Engineer: The target is a thioesterase from Betaproteobacteria: MTTPLPVLDTRTISMRWGDMDAVGHLNNTYYFRYLEQVRIEWLQGMGFGIEPDGIGPVLASTSCTYRKQLTYPATLDITIELEKLGRSSLKLRHHFYRRDDPGVVYASAEVLLVWVDYKAEKSVPIPDAIRAAITRAPTAA

The starting design is a 77-residue minibinder: MITLAELKEKYGDDLEIEEEDEEFPEDIEMYMYLKFDFLDNNVKFTIMYKGKSYRFYVKNIELFDEILSLILAAIQQ

Predicted structure:
Amino acid sequence: MTTPLPVLDTRTISMRWGDMDAVGHLNNTYYFRYLEQVRIEWLQGMGFGIEPDGIGPVLASTSCTYRKQLTYPATLDITIELEKLGRSSLKLRHHFYRRDDPGVVYASAEVLLVWVDYKAEKSVPIPDAIRAAITRAPTAA
Amino acid sequence: MITLAELKEKYGDDLEIEEEDEEFPEDIEMYMYLKFDFLDNNVKFTIMYKGKSYRFYVKNIELFDEILSLILAAIQQ
Repeated sequence: MTTPLPVLDTRTISMRWGDMDAVGHLNNTYYFRYLEQVRIEWLQGMGFGIEPDGIGPVLASTSCTYRKQLTYPATLDITIELEKLGRSSLKLRHHFYRRDDPGVVYASAEVLLVWVDYKAEKSVPIPDAIRAAITRAPTAA
Repeated sequence: MITLAELKEKYGDDLEIEEEDEEFPEDIEMYMYLKFDFLDNNVKFTIMYKGKSYRFYVKNIELFDEILSLILAAIQQ
């Protein structure tokens, strides 16, 4: 039983043939690469660029539950759902759907991001502009 | 074909492995959990797959990608 969470966005990834393993299924490590791409596109879509020399998120932990194998070709719709917005941390939930099979969750992931000063290697509060953008995202209310 | 024993030998003190039998819901193919510790430069993995639970402790985050790929190749054959 899955608790409903606010959906901040849904992003699309087209699977590539080279991402399949030897038996024709999406390599289980590539789910995290797809999620990384989704996060980057989400942040860019809200106006926040990629700034590797300053302050930005790092992945503190992640989990993935693999329920049904994903096979090429497919267009994937991947949700970005808000689980918890902390001072320095952001916990997100993701569901992987095939566009041609939208009622079926193929995989679910949880991601814990922590904002850090990359040079100092210290956690910092989520920048106010980013926090404001997350709280303005179109969700219920 | 690389085995978990060969991986432990290859990475020595940088890789610790534990495994045990574990009941696993029939509707889940695999579960994976990764936790990164940037201060102590390590990552902990849990992988649940086909009735087993594997725990890995990797003492160098830079080795994470290669070790995870090899672990998956070893357990999914």

Where does it sit?

Analyst: The structures and the effect of each mutation are computed predictions, not measurements. The binder's second strand runs along target residues 58 to 66, making backbone hydrogen bonds with target Ala60, Thr62, Cys64 and Tyr66. A target helix carrying Asn28, Thr29 and Phe32 lies alongside, and the target strand leads into a loop of Arg67, Lys68 and Gln69. Mutations are always in the binder, and each design builds on the template, the best design so far.

Engineer: What do Ile28Met and Leu68Arg do? Binder Ile28, in a loop, touches target Thr65, and binder Leu68, in the second helix, touches target Thr29.

Analyst: The design ranks far worse. Binder Met28 has no stable contact, and binder Arg68 hydrogen-bonds to target Asn28. The binder slides, pairing its Met32 with target Tyr66 in place of its Glu29 and Met30. That changed strand alignment may explain the loss, but neither mutation can be singled out.

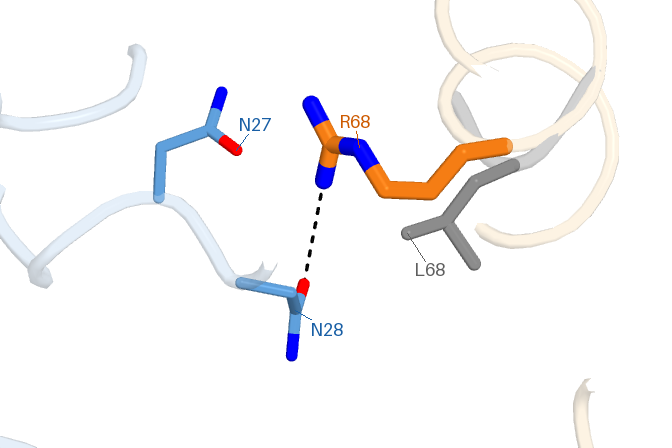
Leu68Arg near target Asn27 and Asn28, with the old binder laid onto the new pose, the old side chain gray, the new one orange and target residues blue. Here and below, any dashes link polar atoms that lie close in one sampled model; the text counts only contacts that most of the models share.

Engineer: What about Met30Glu and Tyr33Ile? In the binder's strand, Met30 lies against target Asn28 and Tyr66, and Tyr33 against target Ser61 and Ser63.

Analyst: They are predicted to diminish binding sharply. No reliable pose emerges, so the new contacts are unknown. A charged glutamate plausibly suits the aromatic ring of target Tyr66 less than nonpolar methionine does.

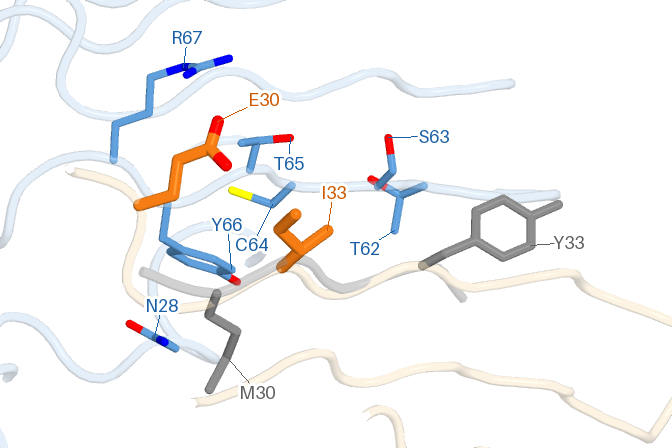
Met30Glu and Tyr33Ile laid onto the template's pose, near target Asn28, Ser63 and Tyr66.

Engineer: And Asp27Asn with Met32Leu? The binder's loop residue Asp27 forms a salt bridge with target Arg67, and its strand residue Met32 touches target Phe32 and Tyr66.

Analyst: This design underperforms in silico. Binder Asn27 only grazes target Arg67, while binder Leu32 keeps target Phe32 and its backbone bond but loses target Tyr66. Either the missing charge or the reduced packing could be responsible.

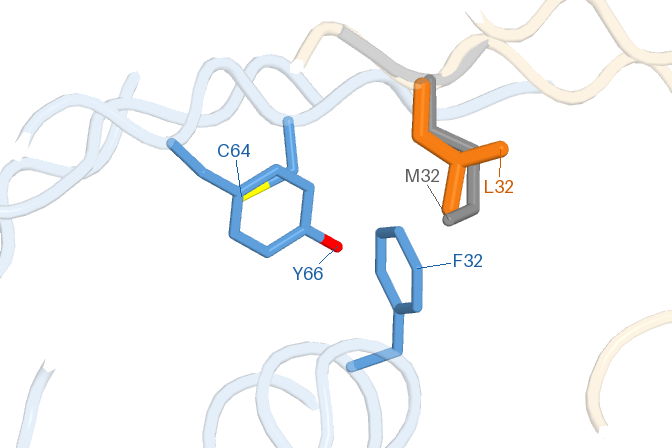
Met32Leu beside target Phe32, Cys64 and Tyr66.

Engineer: How do Glu29Gln, Tyr33Ser and Ser53Leu fare? Binder Glu29 contacts target Tyr66 and Arg67, binder Tyr33 covers target Ser61 and Ser63, and binder Ser53, in the fourth strand, has no lasting contact.

Analyst: The ranking is about level, so the template stays. Binder Gln29 keeps the backbone bond to target Tyr66 and adds a hydrogen bond to target Gln69. The binder's Ser33 hardly reaches the target, and its Leu53 still has no partner. The ring at binder position 33 seems dispensable, unless a gain masks its loss.

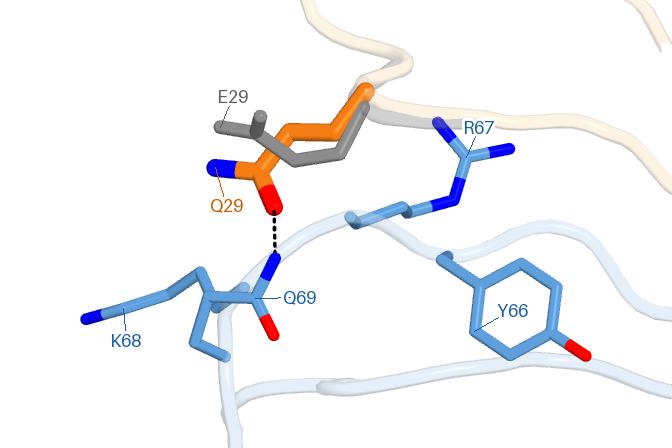
Glu29Gln beside target Tyr66, Arg67 and Gln69.

Engineer: Take Asp27Ala, Tyr31Ile and Leu72Arg. Binder Asp27 pairs with target Arg67, binder Tyr31 rests on target Ser63 and Thr65, and the binder's helical Leu72 brushes target Asn28 and Thr29.

Analyst: That is expected to be a weaker binder. Binder Ala27 loses the salt bridge, and the pose moves, with binder Ile31 now backbone-bonded to target Tyr66 and touching the loop beyond. Binder Arg72 hydrogen-bonds to target Asn27. The new contacts apparently do not make up for the original alignment.

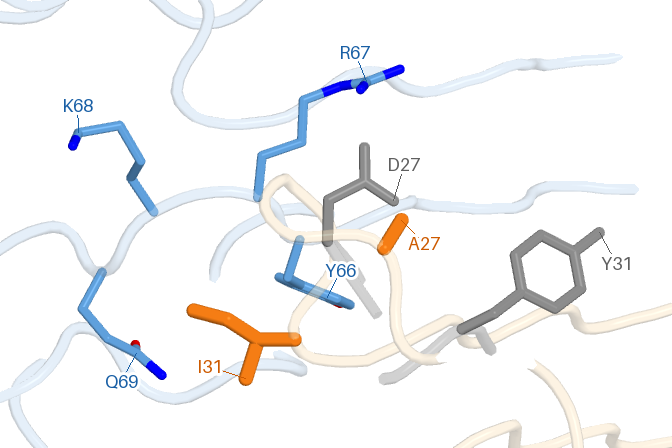
Tyr31Ile and Asp27Ala near target Tyr66 through Gln69, with the old binder laid onto the new pose.

Engineer: What of Met30Gln, Met32Trp and Lys35His? Both binder methionines touch target Tyr66, and binder Lys35, further along the strand, touches target Ser61.

Analyst: They are expected to hurt badly, and the binder has no dependable placement. Glutamine adds polarity and tryptophan adds bulk where the methionines fit, so either could disrupt packing, though the histidine may also contribute.

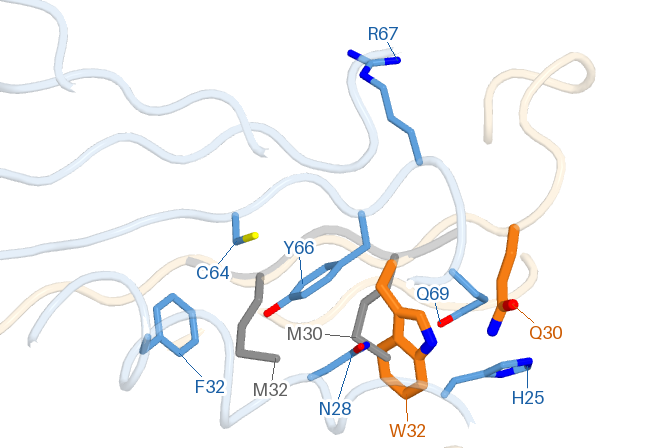
Met32Trp and Met30Gln laid onto the template's pose, near target Asn28, Phe32 and Tyr66.

Engineer: And Met30Tyr, Tyr33Leu and Leu34Met? Binder Met30 meets target Asn28 and Tyr66, binder Tyr33 meets target Ser61 and Ser63, and binder Leu34 meets target Phe32 and Thr62.

Analyst: The design falls far below the template in silico, with no trustworthy pose. All three replacements are largely hydrophobic, which suggests that shape matters too. A rigid ring may not fit where binder Met30 can bend.

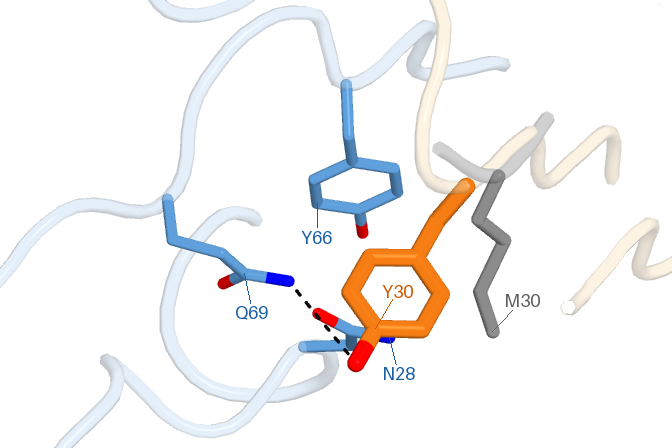
Met30Tyr near target Asn28, Tyr66 and Gln69.

Engineer: What happens with Ile28Val, Tyr33Ser and Leu72Val? The old residues touch target Thr65, target Ser61 and Ser63, and, faintly, target Asn28 and Thr29, respectively.

Analyst: Predicted binding is essentially unchanged, and the mutations are not kept. Binder Val28 still touches target Thr65, binder Val72 settles against target Thr29, and binder Ser33 makes only glancing contact. These positions appear to tolerate smaller side chains.

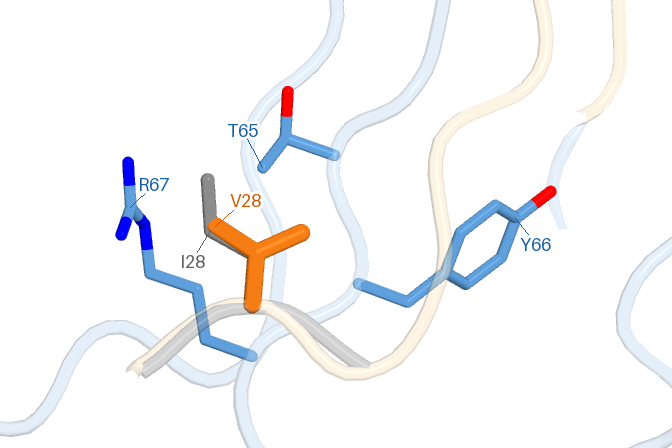
Ile28Val beside target Thr65, Tyr66 and Arg67.

Engineer: How about Glu29Tyr with Met32Asn? Binder Glu29 lies along target Tyr66 and Arg67, and binder Met32 against target Phe32 and Tyr66.

Analyst: A much weaker binder is expected. The pose is too uncertain to read, but a short, polar asparagine is probably a poor partner for two aromatic rings. The new tyrosine's share is unknown.

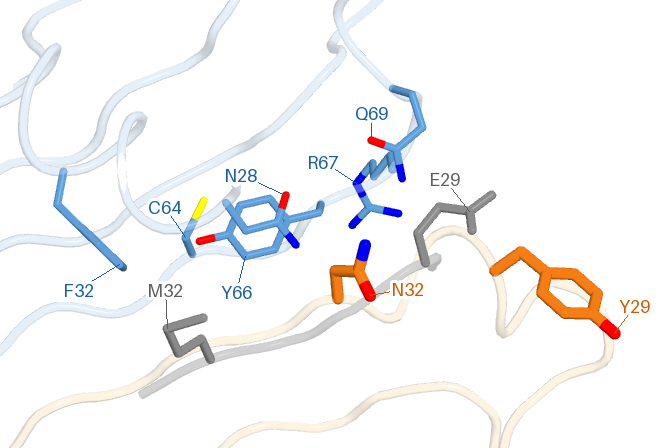
Met32Asn and Glu29Tyr laid onto the template's pose, near target Phe32, Tyr66 and Arg67.

Engineer: Consider Met30His, Met32Ile and Leu34Phe. The old side chains share one face of the binder's strand, covering target Asn28, Tyr66, Phe32 and Thr62.

Analyst: Together they rank far worse and give no clear pose. Histidine's polarity or phenylalanine's bulk could spoil that face, but the three effects cannot be separated here.

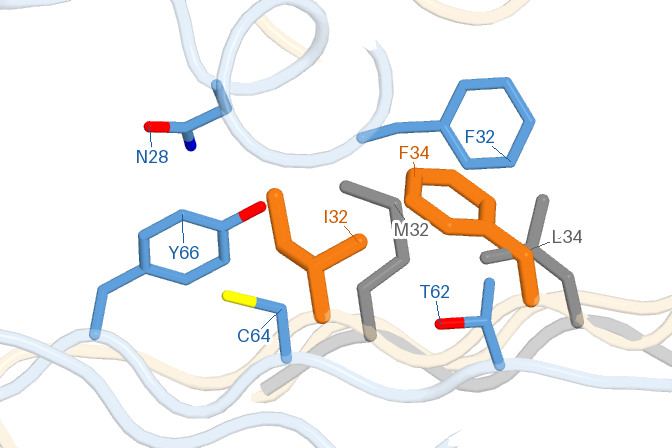
Met32Ile and Leu34Phe near target Phe32, Thr62 and Tyr66.

Engineer: And Met30Val with Leu72Thr? Binder Met30 sits against target Asn28 and Tyr66, while binder Leu72 skims the target helix.

Analyst: The pair is predicted to diminish binding greatly. The strand slips, so binder Val30 touches target Thr65 and Arg67, and binder Tyr31 bonds to the backbone of target Tyr66. Binder Thr72 scarcely meets target Thr29. Every design replacing binder Met30 fares badly, suggesting that its long, flexible side chain holds the alignment.

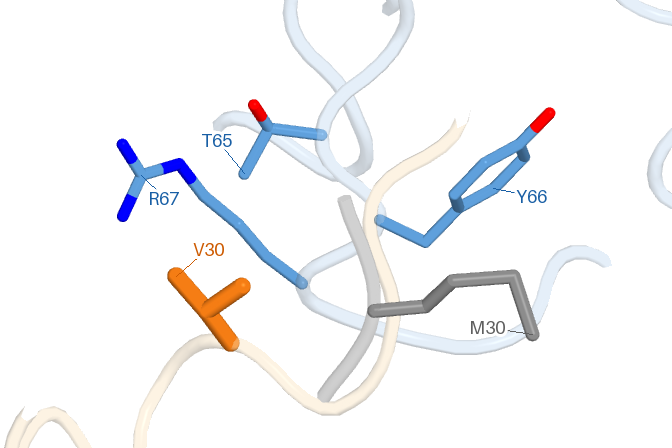
Met30Val near target Thr65, Tyr66 and Arg67, with the old binder laid onto the new pose.

Engineer: What do Met32Ile and Leu39Phe give? Binder Met32 contacts target Phe32 and Tyr66, and the binder's loop residue Leu39 just reaches target Glu121.

Analyst: They are expected neither to help nor to hurt, and the template stands. Binder Ile32 keeps both aromatic contacts and the backbone bond to target Cys64, so it looks like an adequate substitute. Binder Phe39 lies against target Val116 and Glu121 without evident benefit.

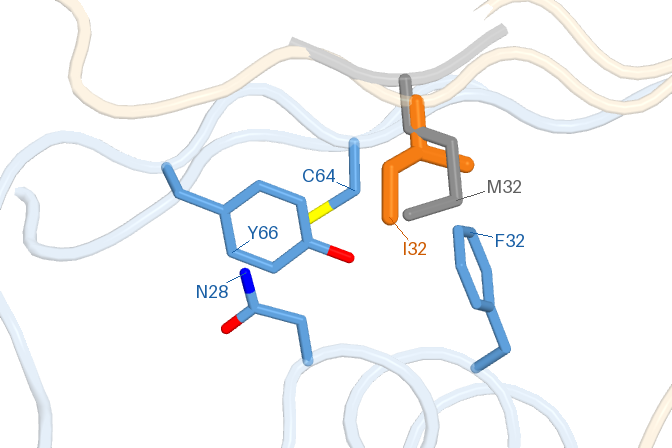
Met32Ile beside target Phe32, Cys64 and Tyr66.

Engineer: And Met32Ile with Leu34Ile? Both old residues touch target Phe32, with binder Met32 also on target Tyr66 and binder Leu34 on target Thr62.

Analyst: This design ranks better and becomes the template, carrying both isoleucines. They keep the same partners and backbone bonds, so the contacts do not explain the gain. Isoleucine branches near the backbone and favors strands, which may steady this segment. Since Met32Ile makes no difference alongside Leu39Phe, Leu34Ile is the likelier contributor.

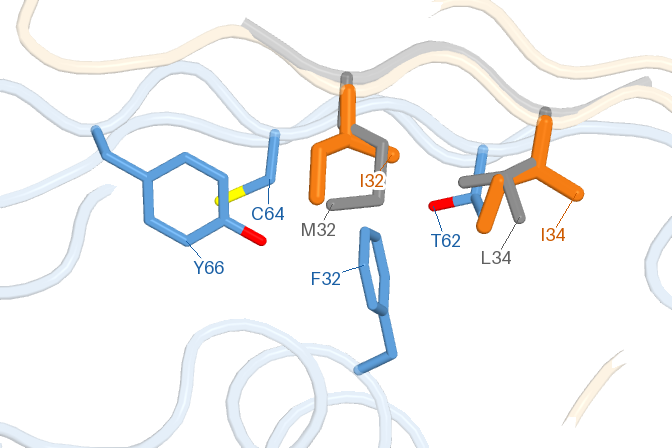
Met32Ile and Leu34Ile beside target Phe32, Thr62, Cys64 and Tyr66.

Engineer: What about Glu29Gln, Phe38Tyr and Gln76Lys? Binder Glu29 contacts target Tyr66 and Arg67, the binder's loop residue Phe38 touches target Val58, and its helical Gln76 grazes target Asn28.

Analyst: They are predicted to boost binding, and all three join the template. Binder Gln29 adds hydrogen bonds to target Gln69 and the backbone of target Arg67. Binder Tyr38 covers target Val58 and Leu59, hydrogen-bonding to the latter's backbone. Binder Lys76 forms a salt bridge with target Asp21 and a hydrogen bond with target Asn28. These polar contacts plausibly secure the interface's edges, but no mutation earns the credit alone, and Glu29Gln also appears in an earlier design that ranks level.

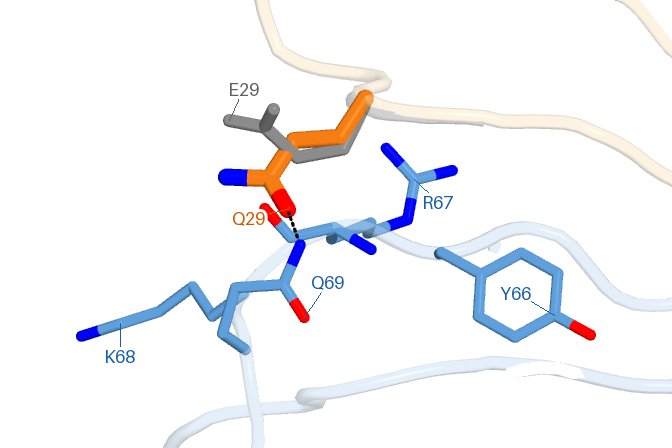
Glu29Gln with target Tyr66, Arg67, Lys68 and Gln69.

Engineer: How do Ile28Val and Leu72Val fare on this template? Binder Ile28 touches target Thr65, and binder Leu72 lightly meets target Asn28 and Thr29.

Analyst: The design ranks about the same and is not adopted. Binder Val28 holds target Thr65 and binder Val72 rests on target Thr29, again suggesting that valine is large enough at both positions.

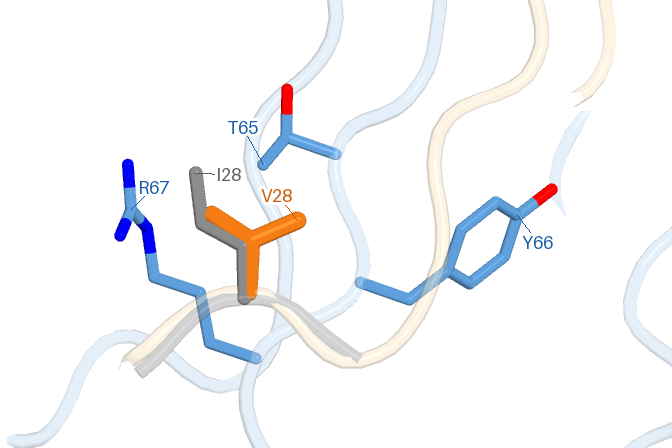
Ile28Val with target Thr65, Tyr66 and Arg67.

Engineer: And Ile28Val with Ile34Leu? Binder Ile28 contacts target Thr65, and binder Ile34 contacts target Phe32 and Thr62.

Analyst: That combination is expected to hurt, although both new residues keep those partners. Ile28Val is tolerated in two other designs, so the return to leucine is the probable cause. Strand preference or a subtle difference in fit may favor isoleucine.

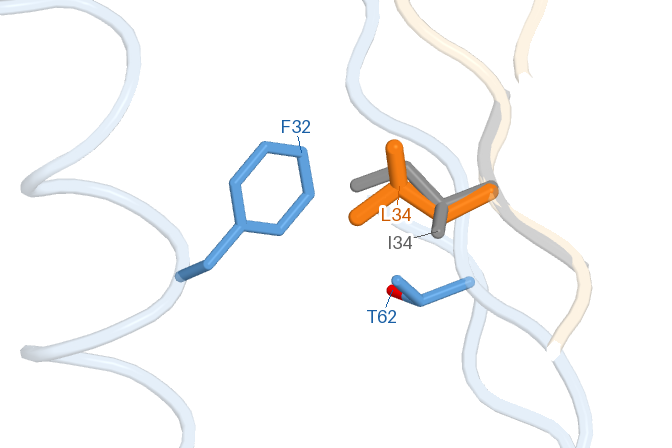
Ile34Leu beside target Phe32 and Thr62.

Engineer: What of Ile28His, Gln29Ile and Tyr38Met? Binder Ile28 touches target Thr65, binder Gln29 hydrogen-bonds to target Tyr66, Arg67 and Gln69, and binder Tyr38 engages target Val58 and Leu59.

Analyst: The design underperforms the template in silico. Binder His28 touches target Thr65 and Arg67. Binder Ile29 lies along the target loop but keeps only its backbone hydrogen bond, and binder Met38 has no persistent contact. Losing polar bonds at both ends of the strand is a likely reason.

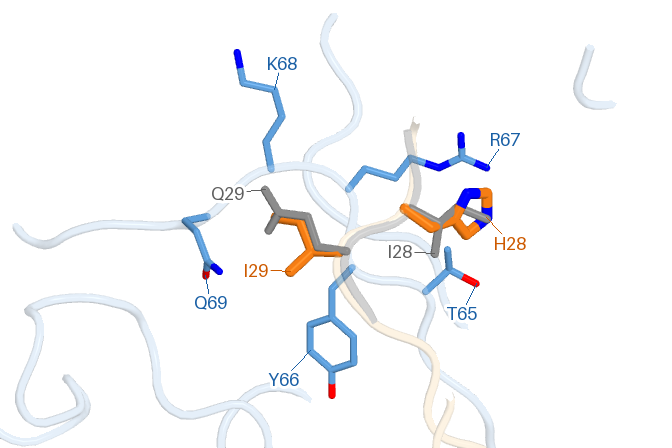
Gln29Ile and Ile28His beside target Thr65 through Gln69.

Engineer: Which design is best overall?

Analyst: The one carrying Glu29Gln, Met32Ile, Leu34Ile, Phe38Tyr and Gln76Lys. It ranks far better than the start, and its interface is predicted with confidence. Its sequence is: MITLAELKEKYGDDLEIEEEDEEFPEDIQMYIYIKFDYLDNNVKFTIMYKGKSYRFYVKNIELFDEILSLILAAIKQ

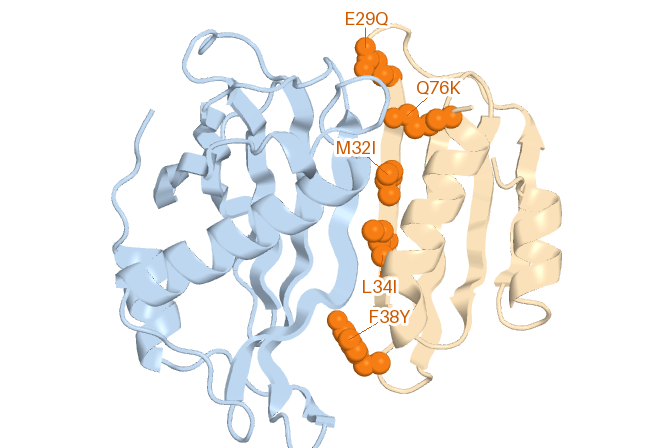
The whole final complex, with the target pale blue, the binder pale orange and side chains that differ from the start as orange spheres.

Engineer: So what does this target want from a binder?

Analyst: The predictions favor a strand paired with the target backbone from Ala60 to Tyr66, presenting nonpolar side chains to target Phe32 and Tyr66. In the binder, that means methionine at 30, isoleucine or methionine at 32, and isoleucine over leucine at 34. Binder Phe36, never varied, continues the pairing and covers target Leu59.

Around that core, they favor polar partners, though the evidence comes from combined mutations: binder Asp27 for target Arg67, binder Gln29 for target Gln69, binder Tyr38 for the backbone of target Leu59, and binder Lys76 for target Asp21. Binder positions 28 and 72 accept valine, and 33 accepts serine.

They disfavor designs that replace binder Met30, put a polar or very bulky residue at binder position 32, drop the charge of binder Asp27, or shift the strand's alignment, as both designs adding arginine to the binder's second helix do.